Engineer: How does a nanobody grip a mostly helical surface where greasy and aromatic side chains lie among charged and polar ones? The target is a reverse transcriptase zinc-binding domain-containing protein from Triticum urartu.

Target sequence: RHWRSPLEDNTCPLCHAQAREDIDHLFFTCQFSSRVWNYLQIQWLACLSPSECLIAASKSFGQPFFKEVVYLATWNVWLLRNGRIFRNERPTFATWRRNFIHDITLLSHRFKP

Starting nanobody: QVQLAETGGGLVQPGGARTLSCAASESISKGKTIGWYRQAPGKPRELVAEILLEILRLYGDSLKGRFTISRDNAANTVNLQMNNLAPEDTALYYCNAVPPDNGGEVDYWGQGTQVTVSS

In silico complex, binder last:
């Protein structure tokens, strides 16, 4: 995983708010990522520890496969970020959703009875 | 050809409720996704709700918990329960399905059912 240096333009490549890019913003507070979590019905509460935050989000999600959903959601956000930075690709929610659905469909063949 | 059939549209008063139904064959309803989109005049078509892999229920941004998607396996329908309707919910509501991954790009769309919320 490659992160841009501090000397480059370090505004978030996925959102229009001109916010500084870091891992917390990219995956959790960015306007783009917030749309992802709204679609998935996942709420990230302000929690004291990462494990408490995951437990609370899993309970609010209330559907099976929380860990797989979160993994594939964040993985695809990362891939769009890289496409924007290294290949000048346009990041859109529609592309994220299509890629997420593709990936979770492939994964489902391994855990569905 | 029509493989999805929407019913349940009509005129409703603000604050009212309505259930839309989408009839689909078992093979289509068990596909990758099946759900609902809507399009208001002059606006782009937007996702309302969908069921992913028969398991996950996913919702568009603007619904604020007012809409619920469910599947009725006995009837082979995918239903959208809409509560607390407001004039901004006025739109043509479309059923959409992406079948099992044997063609990849082919979406199935219904003809649409109009929901009108009069103020």
């Amino acid at each position: 995983r490659h992160w841009r240096s501090p000397l480059e333009d370090n505004t978030c490549p996925l959102c229009h708010a001109q916010a500084r890019e870091d891992i917390d913003h990219l995956f959790f507070t960015c306007q783009f990522s917030s749309r992802v979590w709204n679609y998935l019905q996942i709420q990230w509460l302000a929690c004291l520890s990462p494990s408490e935050c995951l437990i609370a989000a899993s309970k609010s999600f209330g559907q099976p496969f929380f860990k797989e959903v979160v993994y594939l959601a964040t993985w695809n956000v990362w891939l769009l970020r890289n496409g924007r930075i290294f290949r000048n690709e346009r990041p859109t929610f529609a592309t994220w959703r299509r890629n997420f659905i593709h990936d979770i469909t492939l994964l489902s063949h391994r855990f569905k009875p | 050809q029509v493989q999805l059939a929407e019913t349940g549209g009509g005129l409703v008063q603000p604050g009212g409720a309505r259930t839309l139904s989408c009839a689909a064959s078992e093979s289509i309803s068990k596909g990758k996704t099946i759900g609902w989109y809507r399009q208001a005049p002059g606006k782009p078509r937007e996702l309302v709700a969908e069921i992913l892999l028969e398991i996950l229920r996913l919702y568009g941004d603007s619904l604020k918990g007012r809409f619920t998607i469910s599947r009725d396996n006995a009837a082979n329908t995918v239903n959208l329960q809409m509560n607390n309707l407001a004039p901004e919910d006025t739109a043509l509501y479309y059923c959409n399905a992406v079948p099992p991954d044997n063609g990849g790009e082919v979406d199935y769309w219904g003809q649409g059912t109009q929901v009108t919320v009069s103020s």

Analyst: It has to cover the nonpolar patches while giving any buried polar group a partner. Every structure and outcome here is computed, not measured. Numbering runs sequentially along each chain, with no antibody scheme.

At the start, CDR2 makes most of the contacts. From the nanobody's framework, Tyr37 hydrogen-bonds to target Arg97, Leu47 rests on target Tyr39, and Asp61 forms a salt bridge with target Arg35.

Engineer: What happens with K32D in CDR1 and R57I in CDR2?

Analyst: The candidate ranks far below the starting design. Binder Lys32 lay against target Ile101, and binder Arg57 made a backbone hydrogen bond to target Gln63. Two positive charges go and a negative one arrives, but with no reliable placement for this variant, the cause is unclear.

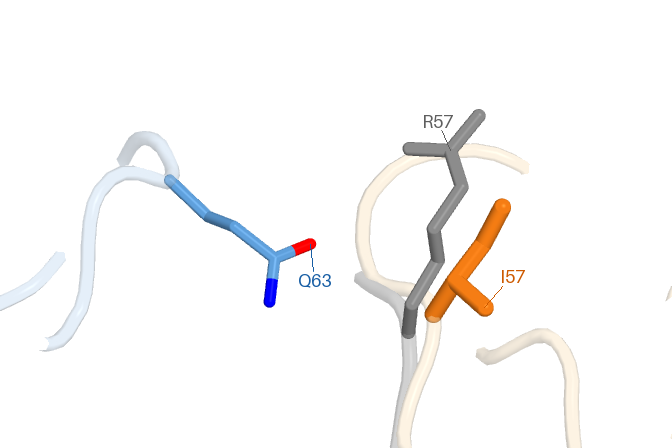
R57I near target Gln63, with the old side chain gray, the new one orange and target residues blue. Each close-up shows one of several predicted models, with close polar atoms joined by dashes; the text counts only contacts that most of the models share.

Engineer: And L52I with L56T, both in CDR2?

Analyst: That pair is predicted to bind much more weakly. Binder Leu52 covered target Ile101 and Ile104, while Leu56 met target Gln63. Both replacements branch closer to the backbone, which may spoil the fit, though the new pose is too uncertain to tell.

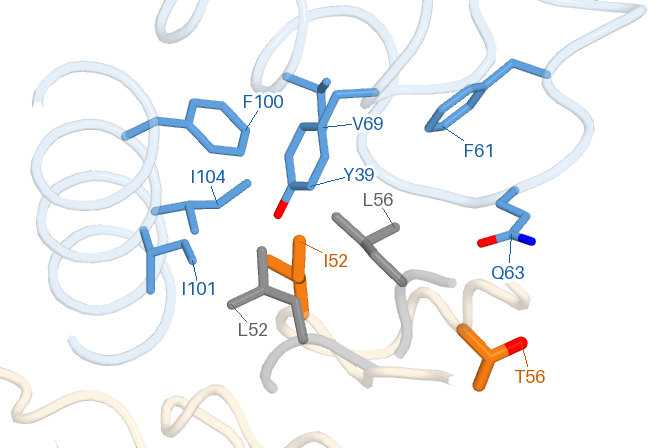
L52I and L56T among target Tyr39, Gln63, Ile101 and Ile104.

Engineer: How about three aromatics, K32Y, E50Y and L52W?

Analyst: They underperform badly in silico. In CDR2, Glu50 hydrogen-bonded to target Tyr39 and formed a salt bridge with target Arg97. Tyrosine cannot supply that charge, and the added rings may crowd the area around target Ile101. No dependable pose emerges.

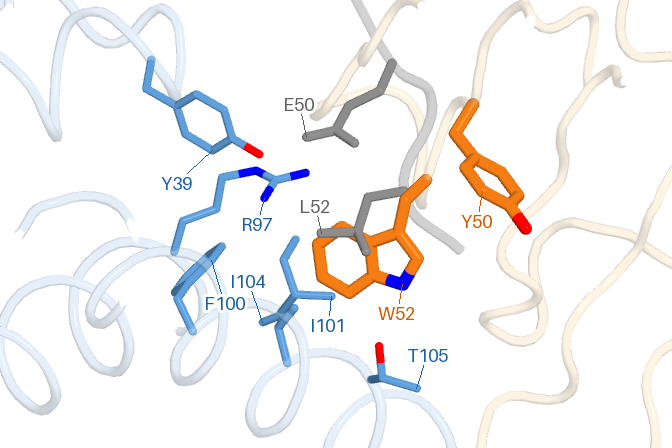
L52W and E50Y with target Tyr39, Arg97, Phe100 and Ile101.

Engineer: What about T33I in CDR1, with I55F and Y59D in CDR2?

Analyst: This ranks lower, and the nanobody shifts. Ile33 loses threonine's faint contact with the target. Phe55 reaches target Phe65, where isoleucine also covered Pro64. Asp59 makes a backbone hydrogen bond to target Gln41, but Tyr59's backbone pairing with target Tyr39 is gone. New contacts elsewhere, including binder Lys32 with target Thr105, apparently fail to compensate.

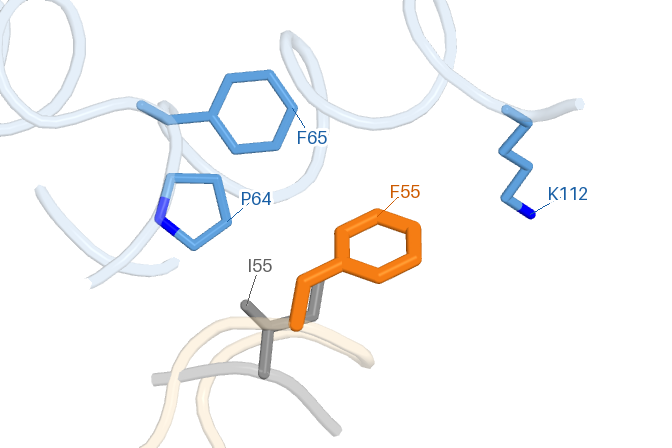
I55F beside target Pro64, Phe65 and Lys112.

Engineer: Suppose I55F comes with L56M and L58R?

Analyst: Predicted binding is far weaker. Binder Leu58 sat against target Tyr39 and Leu40, a nonpolar spot where arginine's charge could be costly. The substitutions also alter the side chains facing the target's Gln63 to Phe65 loop, and without a trustworthy pose the effects cannot be separated.

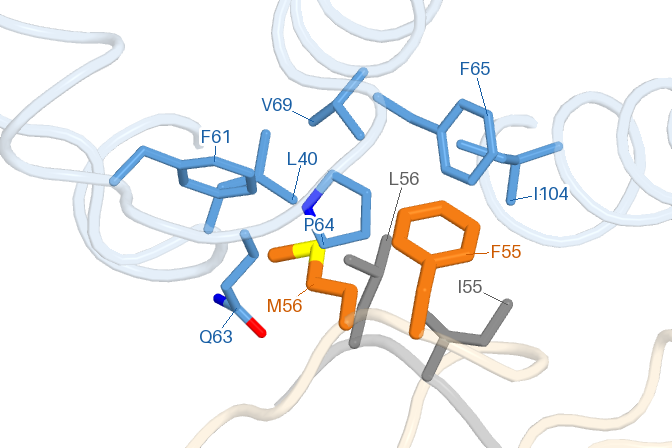
I55F and L56M near target Gln63, Pro64, Phe65 and Ile104.

Engineer: How do L53Y, L58Y and Y59F fare in CDR2?

Analyst: They rank much lower. Binder Leu53 rested on the target helix at Ile104 and Thr105. Rigid rings there and at binder position 58 may be too bulky, but the complex is not placed well enough to show a clash.

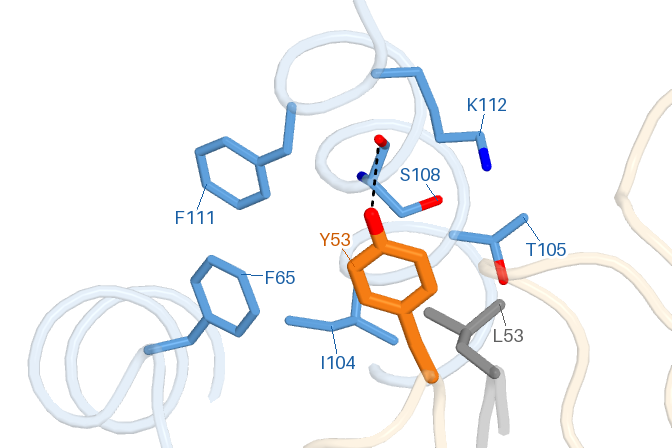
L53Y with target Ile104, Thr105, Ser108 and Phe111.

Engineer: And L53W with L58Y?

Analyst: This also underperforms heavily in silico, with no convincing pose. Large rings again replace the leucines facing target Ile104 and Tyr39. The repeat suggests limited room, without saying at which position.

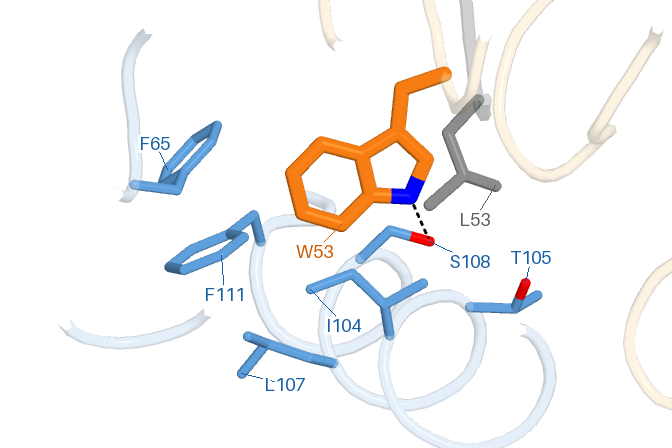
L53W with target Phe65, Ile104, Thr105 and Phe111.

Engineer: What do K32N and R57H do?

Analyst: The candidate is predicted to bind more weakly. The shorter Asn32 loses lysine's contact with target Ile101, while His57 keeps the backbone hydrogen bond to target Gln63. The nanobody moves, and its Tyr59 trades backbone pairing with target Tyr39 for a bond to Gln41, perhaps a poorer alignment.

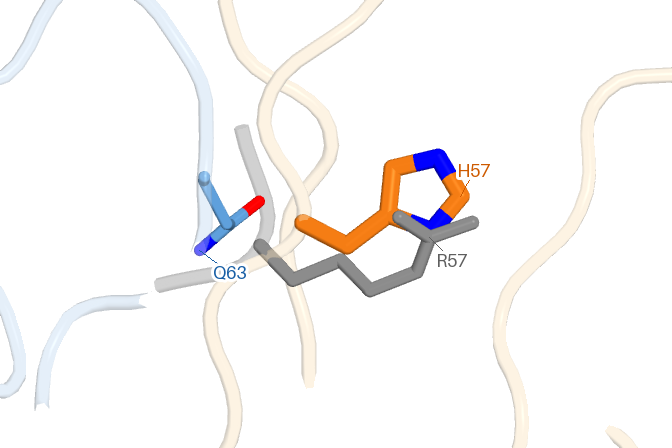
R57H beside target Gln63.

Engineer: What of E54Y and L56Q in CDR2?

Analyst: They rank far lower. Binder Glu54 had no consistent partner, and Leu56 touched target Gln63. The pair removes a charge and makes a greasy position polar, but the uncertain pose leaves the loss unexplained.

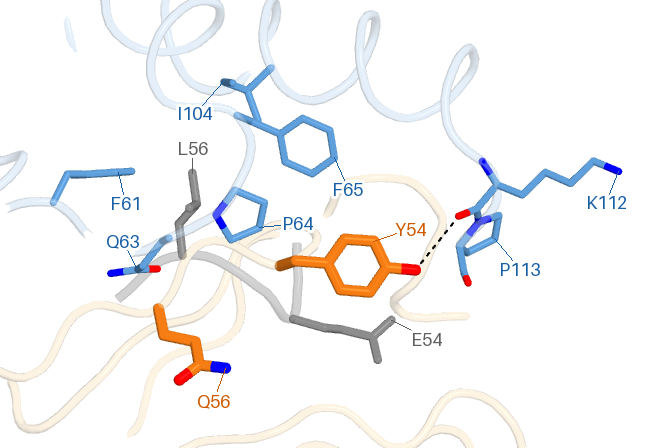
L56Q and E54Y near target Gln63, Pro64, Ile104 and Lys112.

Engineer: How about L58M with Y59F?

Analyst: This outperforms the start in silico and becomes the best design so far, so both substitutions carry forward. Met58 still covers target Tyr39 and Leu40, and Phe59 keeps the backbone pairing with Tyr39 and the contact with Gln41. Binder Arg57 now also leans on target Gln63. Flexible methionine may settle more comfortably, but the contacts change little and neither substitution can claim the gain alone.

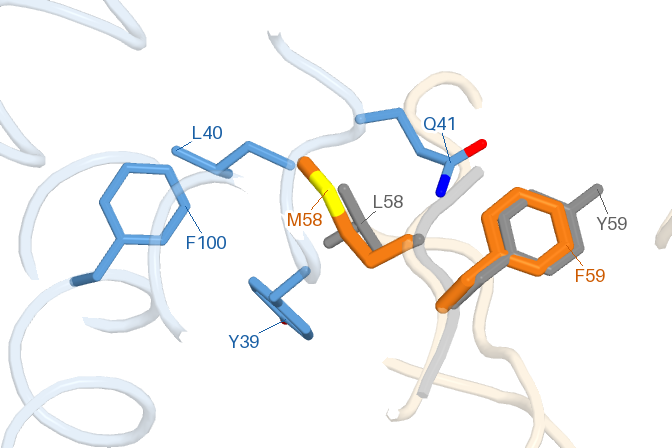
Y59F and L58M with target Tyr39, Leu40, Gln41 and Phe100.

Engineer: On that background, what about E50V, L52W and F59L?

Analyst: The candidate ranks far below the best design so far and finds no secure pose. Valine cannot replace Glu50's polar bonds to target Tyr39 and Arg97. Binder Leu52 lies against target Phe100 and Ile101 in this background, and tryptophan may not fit there.

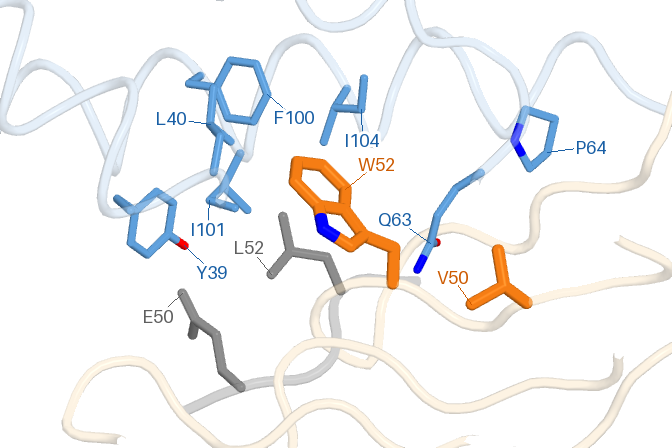
L52W and E50V among target Tyr39, Phe100, Ile101 and Ile104.

Engineer: And E50L, L53T and R57S?

Analyst: Much weaker binding is predicted. The acid that paired with target Arg97 is again missing, and smaller side chains face target Ile104 and Gln63. Each could contribute, though no reliable new contacts are available to check.

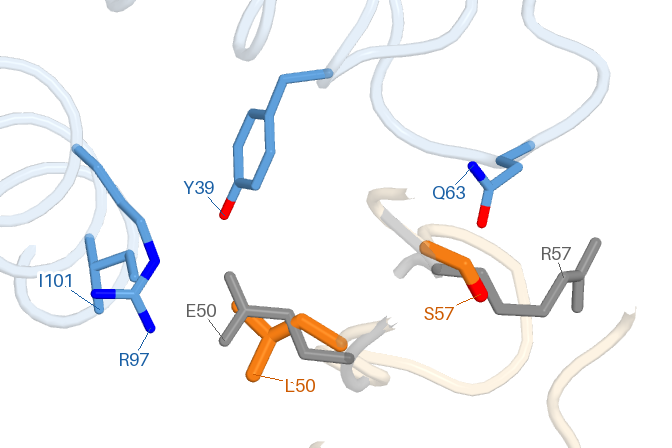
E50L and R57S, with the variant laid onto the earlier design's pose, near target Tyr39, Gln63 and Arg97.

Engineer: What comes of L52I, L53Q and F59L?

Analyst: They underperform by a wide margin in silico. Yet Ile52 adds target Ile104 to its contacts, Leu59 keeps phenylalanine's partners, and Gln53 hydrogen-bonds to target Thr105 and Ser108. Gln53 does give up Ile104, and binder Lys32 leaves target Ile101. The contacts hardly explain so large a drop, though polar bonds may be a poor trade for nonpolar packing.

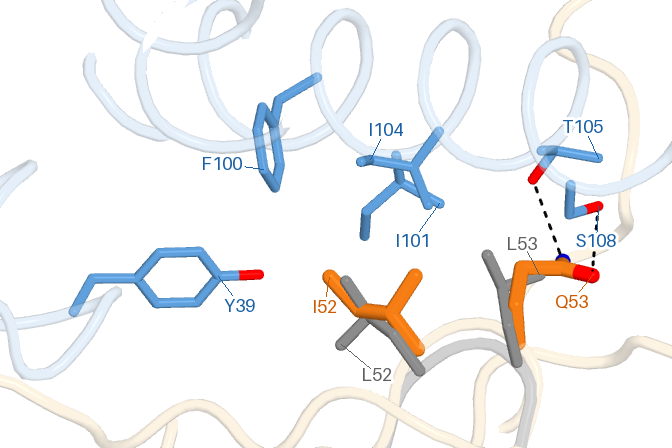
L53Q and L52I with target Phe100, Ile101, Ile104, Thr105 and Ser108.

Engineer: How do E50V, I55V and F59Y compare?

Analyst: They rank much lower. Val55 retains target Pro64 and Phe65, but Val50 only grazes target Ile101, leaving glutamate's bonds to Tyr39 and Arg97 unmade. The nanobody shifts, and its Tyr59 merely brushes target Tyr39. Since the starting design paired well with tyrosine there, I suspect the missing acid more.

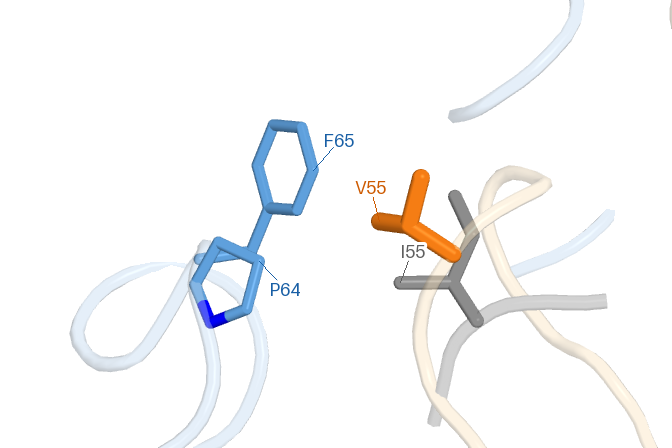
I55V beside target Pro64 and Phe65.

Engineer: What about L52Y, L56S and F59D?

Analyst: This candidate is predicted to bind far more weakly and has no credible pose. The three old side chains met target Phe100 and Ile101, Pro64, and Gln41, respectively. All become more polar, which could reduce the benefit of burying them.

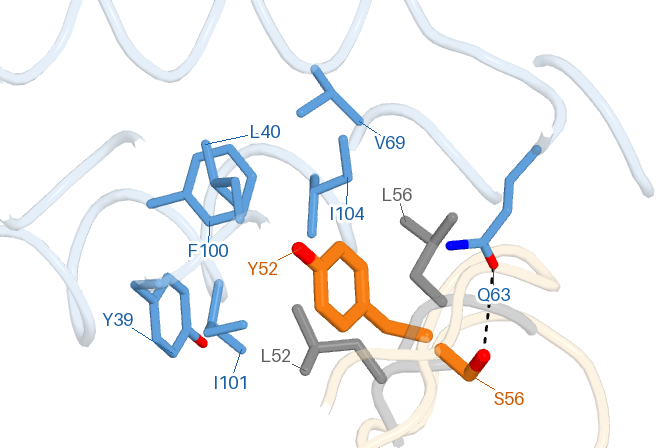
L52Y and L56S among target Gln63, Phe100, Ile101 and Ile104.

Engineer: And T33S with L56Q?

Analyst: The pair ranks far lower. Ser33 keeps threonine's contact with target Ile101, but Gln56 finds no lasting partner where leucine touched target Pro64. In the shifted pose, binder Ile55 leaves target Phe65 and Arg57 lets go of target Gln63. Leu56 may therefore help seat this stretch of CDR2.

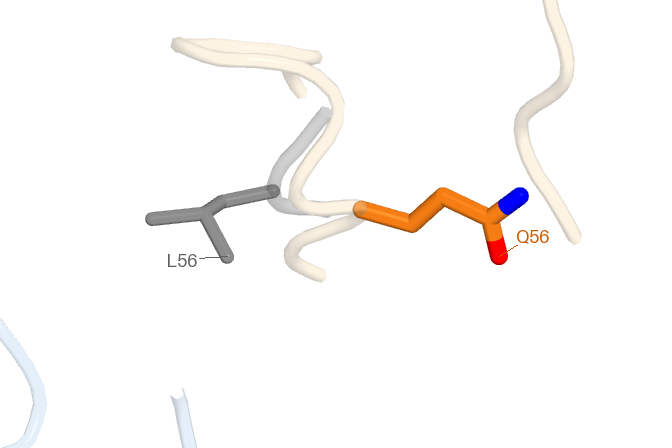
L56Q, with the old binder laid onto the new pose and no target residue close enough to be drawn.

Engineer: What happens with L56P and F59Y?

Analyst: They underperform sharply in silico. Pro56 loses target Pro64, and its ring may distort the binder's loop. The pose moves, again breaking the contacts with target Phe65 and Gln63. Binder Tyr59 hydrogen-bonds to the backbone of target Tyr39, but the backbone-to-backbone pairing is lost.

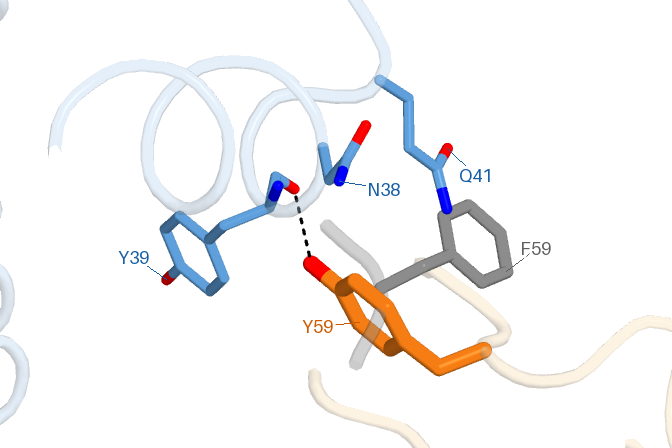
F59Y with target Asn38, Tyr39 and Gln41.

Engineer: How about L52F, I55Y and F59L?

Analyst: Predicted binding is much weaker. Rings replace the aliphatic side chains against target Phe100 and Ile101 and against Pro64 and Phe65. Nearby aromatics evidently do not guarantee useful stacking, although the pose is too doubtful to locate the problem.

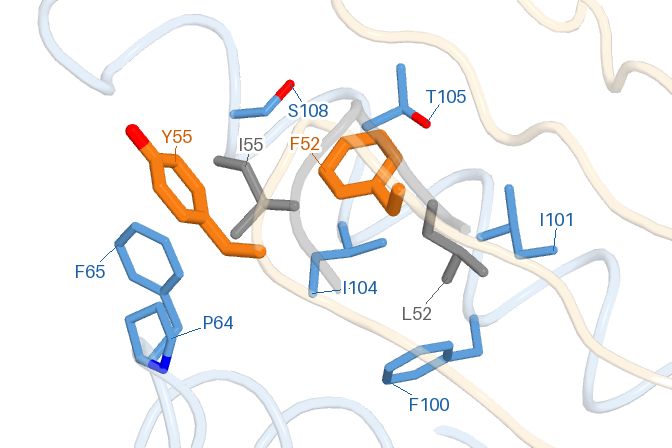
L52F and I55Y near target Pro64, Phe65, Phe100 and Ile101.

Engineer: What about L53I and F59Y, with P99S in CDR3?

Analyst: This ranks higher than the best design so far, and all three are kept. Ile53 holds leucine's contacts with target Ile104 and Thr105 and adds Ser108 and Phe111. Tyr59 retains phenylalanine's partners, and neither proline nor serine at binder position 99 steadily touches the target. Broader coverage of the helix is a plausible reason, but no candidate isolates it.

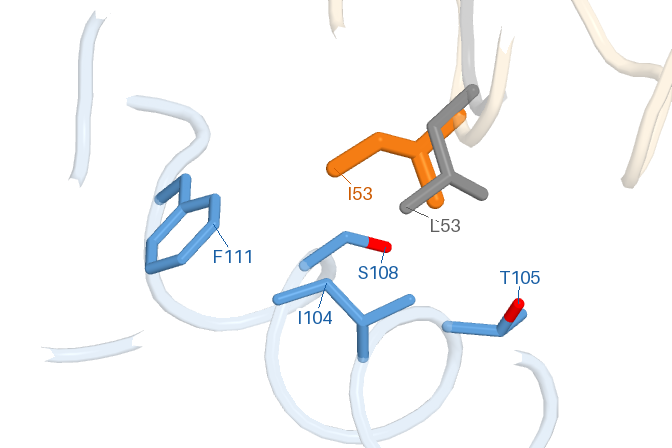
L53I with target Ile104, Thr105, Ser108 and Phe111.

Engineer: Which design is best overall?

Analyst: That one, which differs from the start by L53I, L58M and P99S. It ranks far above the start, with a confidently predicted interface.

Final nanobody: QVQLAETGGGLVQPGGARTLSCAASESISKGKTIGWYRQAPGKPRELVAEILIEILRMYGDSLKGRFTISRDNAANTVNLQMNNLAPEDTALYYCNAVSPDNGGEVDYWGQGTQVTVSS

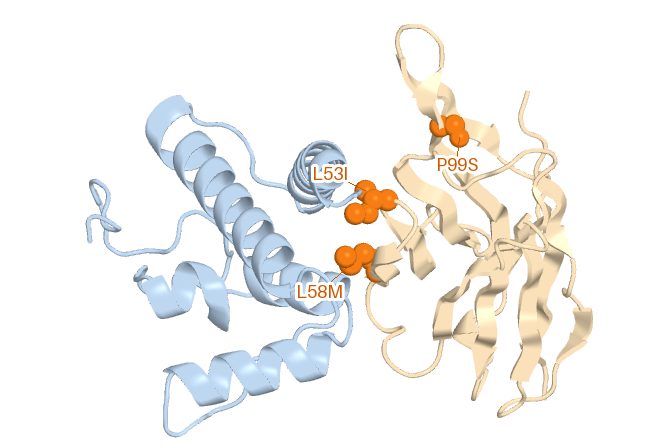
The final complex, with the target pale blue, the binder pale orange and side chains that differ from the start as orange spheres.

Engineer: So what does this target want from a binder?

Analyst: The predictions favor a mostly aliphatic CDR2 surface. Binder Leu52 covers target Phe100 and Ile101, and Ile53 follows the helix from Ile104 to Phe111. Binder Ile55 meets target Phe65, Leu56 meets Pro64 and Ile104, and Met58 meets Tyr39 and Leu40. Binder position 59 takes tyrosine or phenylalanine, with its backbone paired to target Tyr39.

They also favor keeping the polar anchors. Binder Glu50 bonds to target Tyr39 and Arg97, supported by binder Tyr37, and binder Arg57 holds target Gln63. In the final design, binder Asp61 and Glu54 pair with target Arg35 and Lys112, while binder Lys32 rests on target Thr105.

The changes to avoid appear to be removing the acid at binder position 50, putting aromatic rings at 52, 53, 55 or 58, and making those positions polar. Every candidate that replaces Leu56 also ranks far lower. Because substitutions always come in groups, these preferences remain inferences from predicted complexes.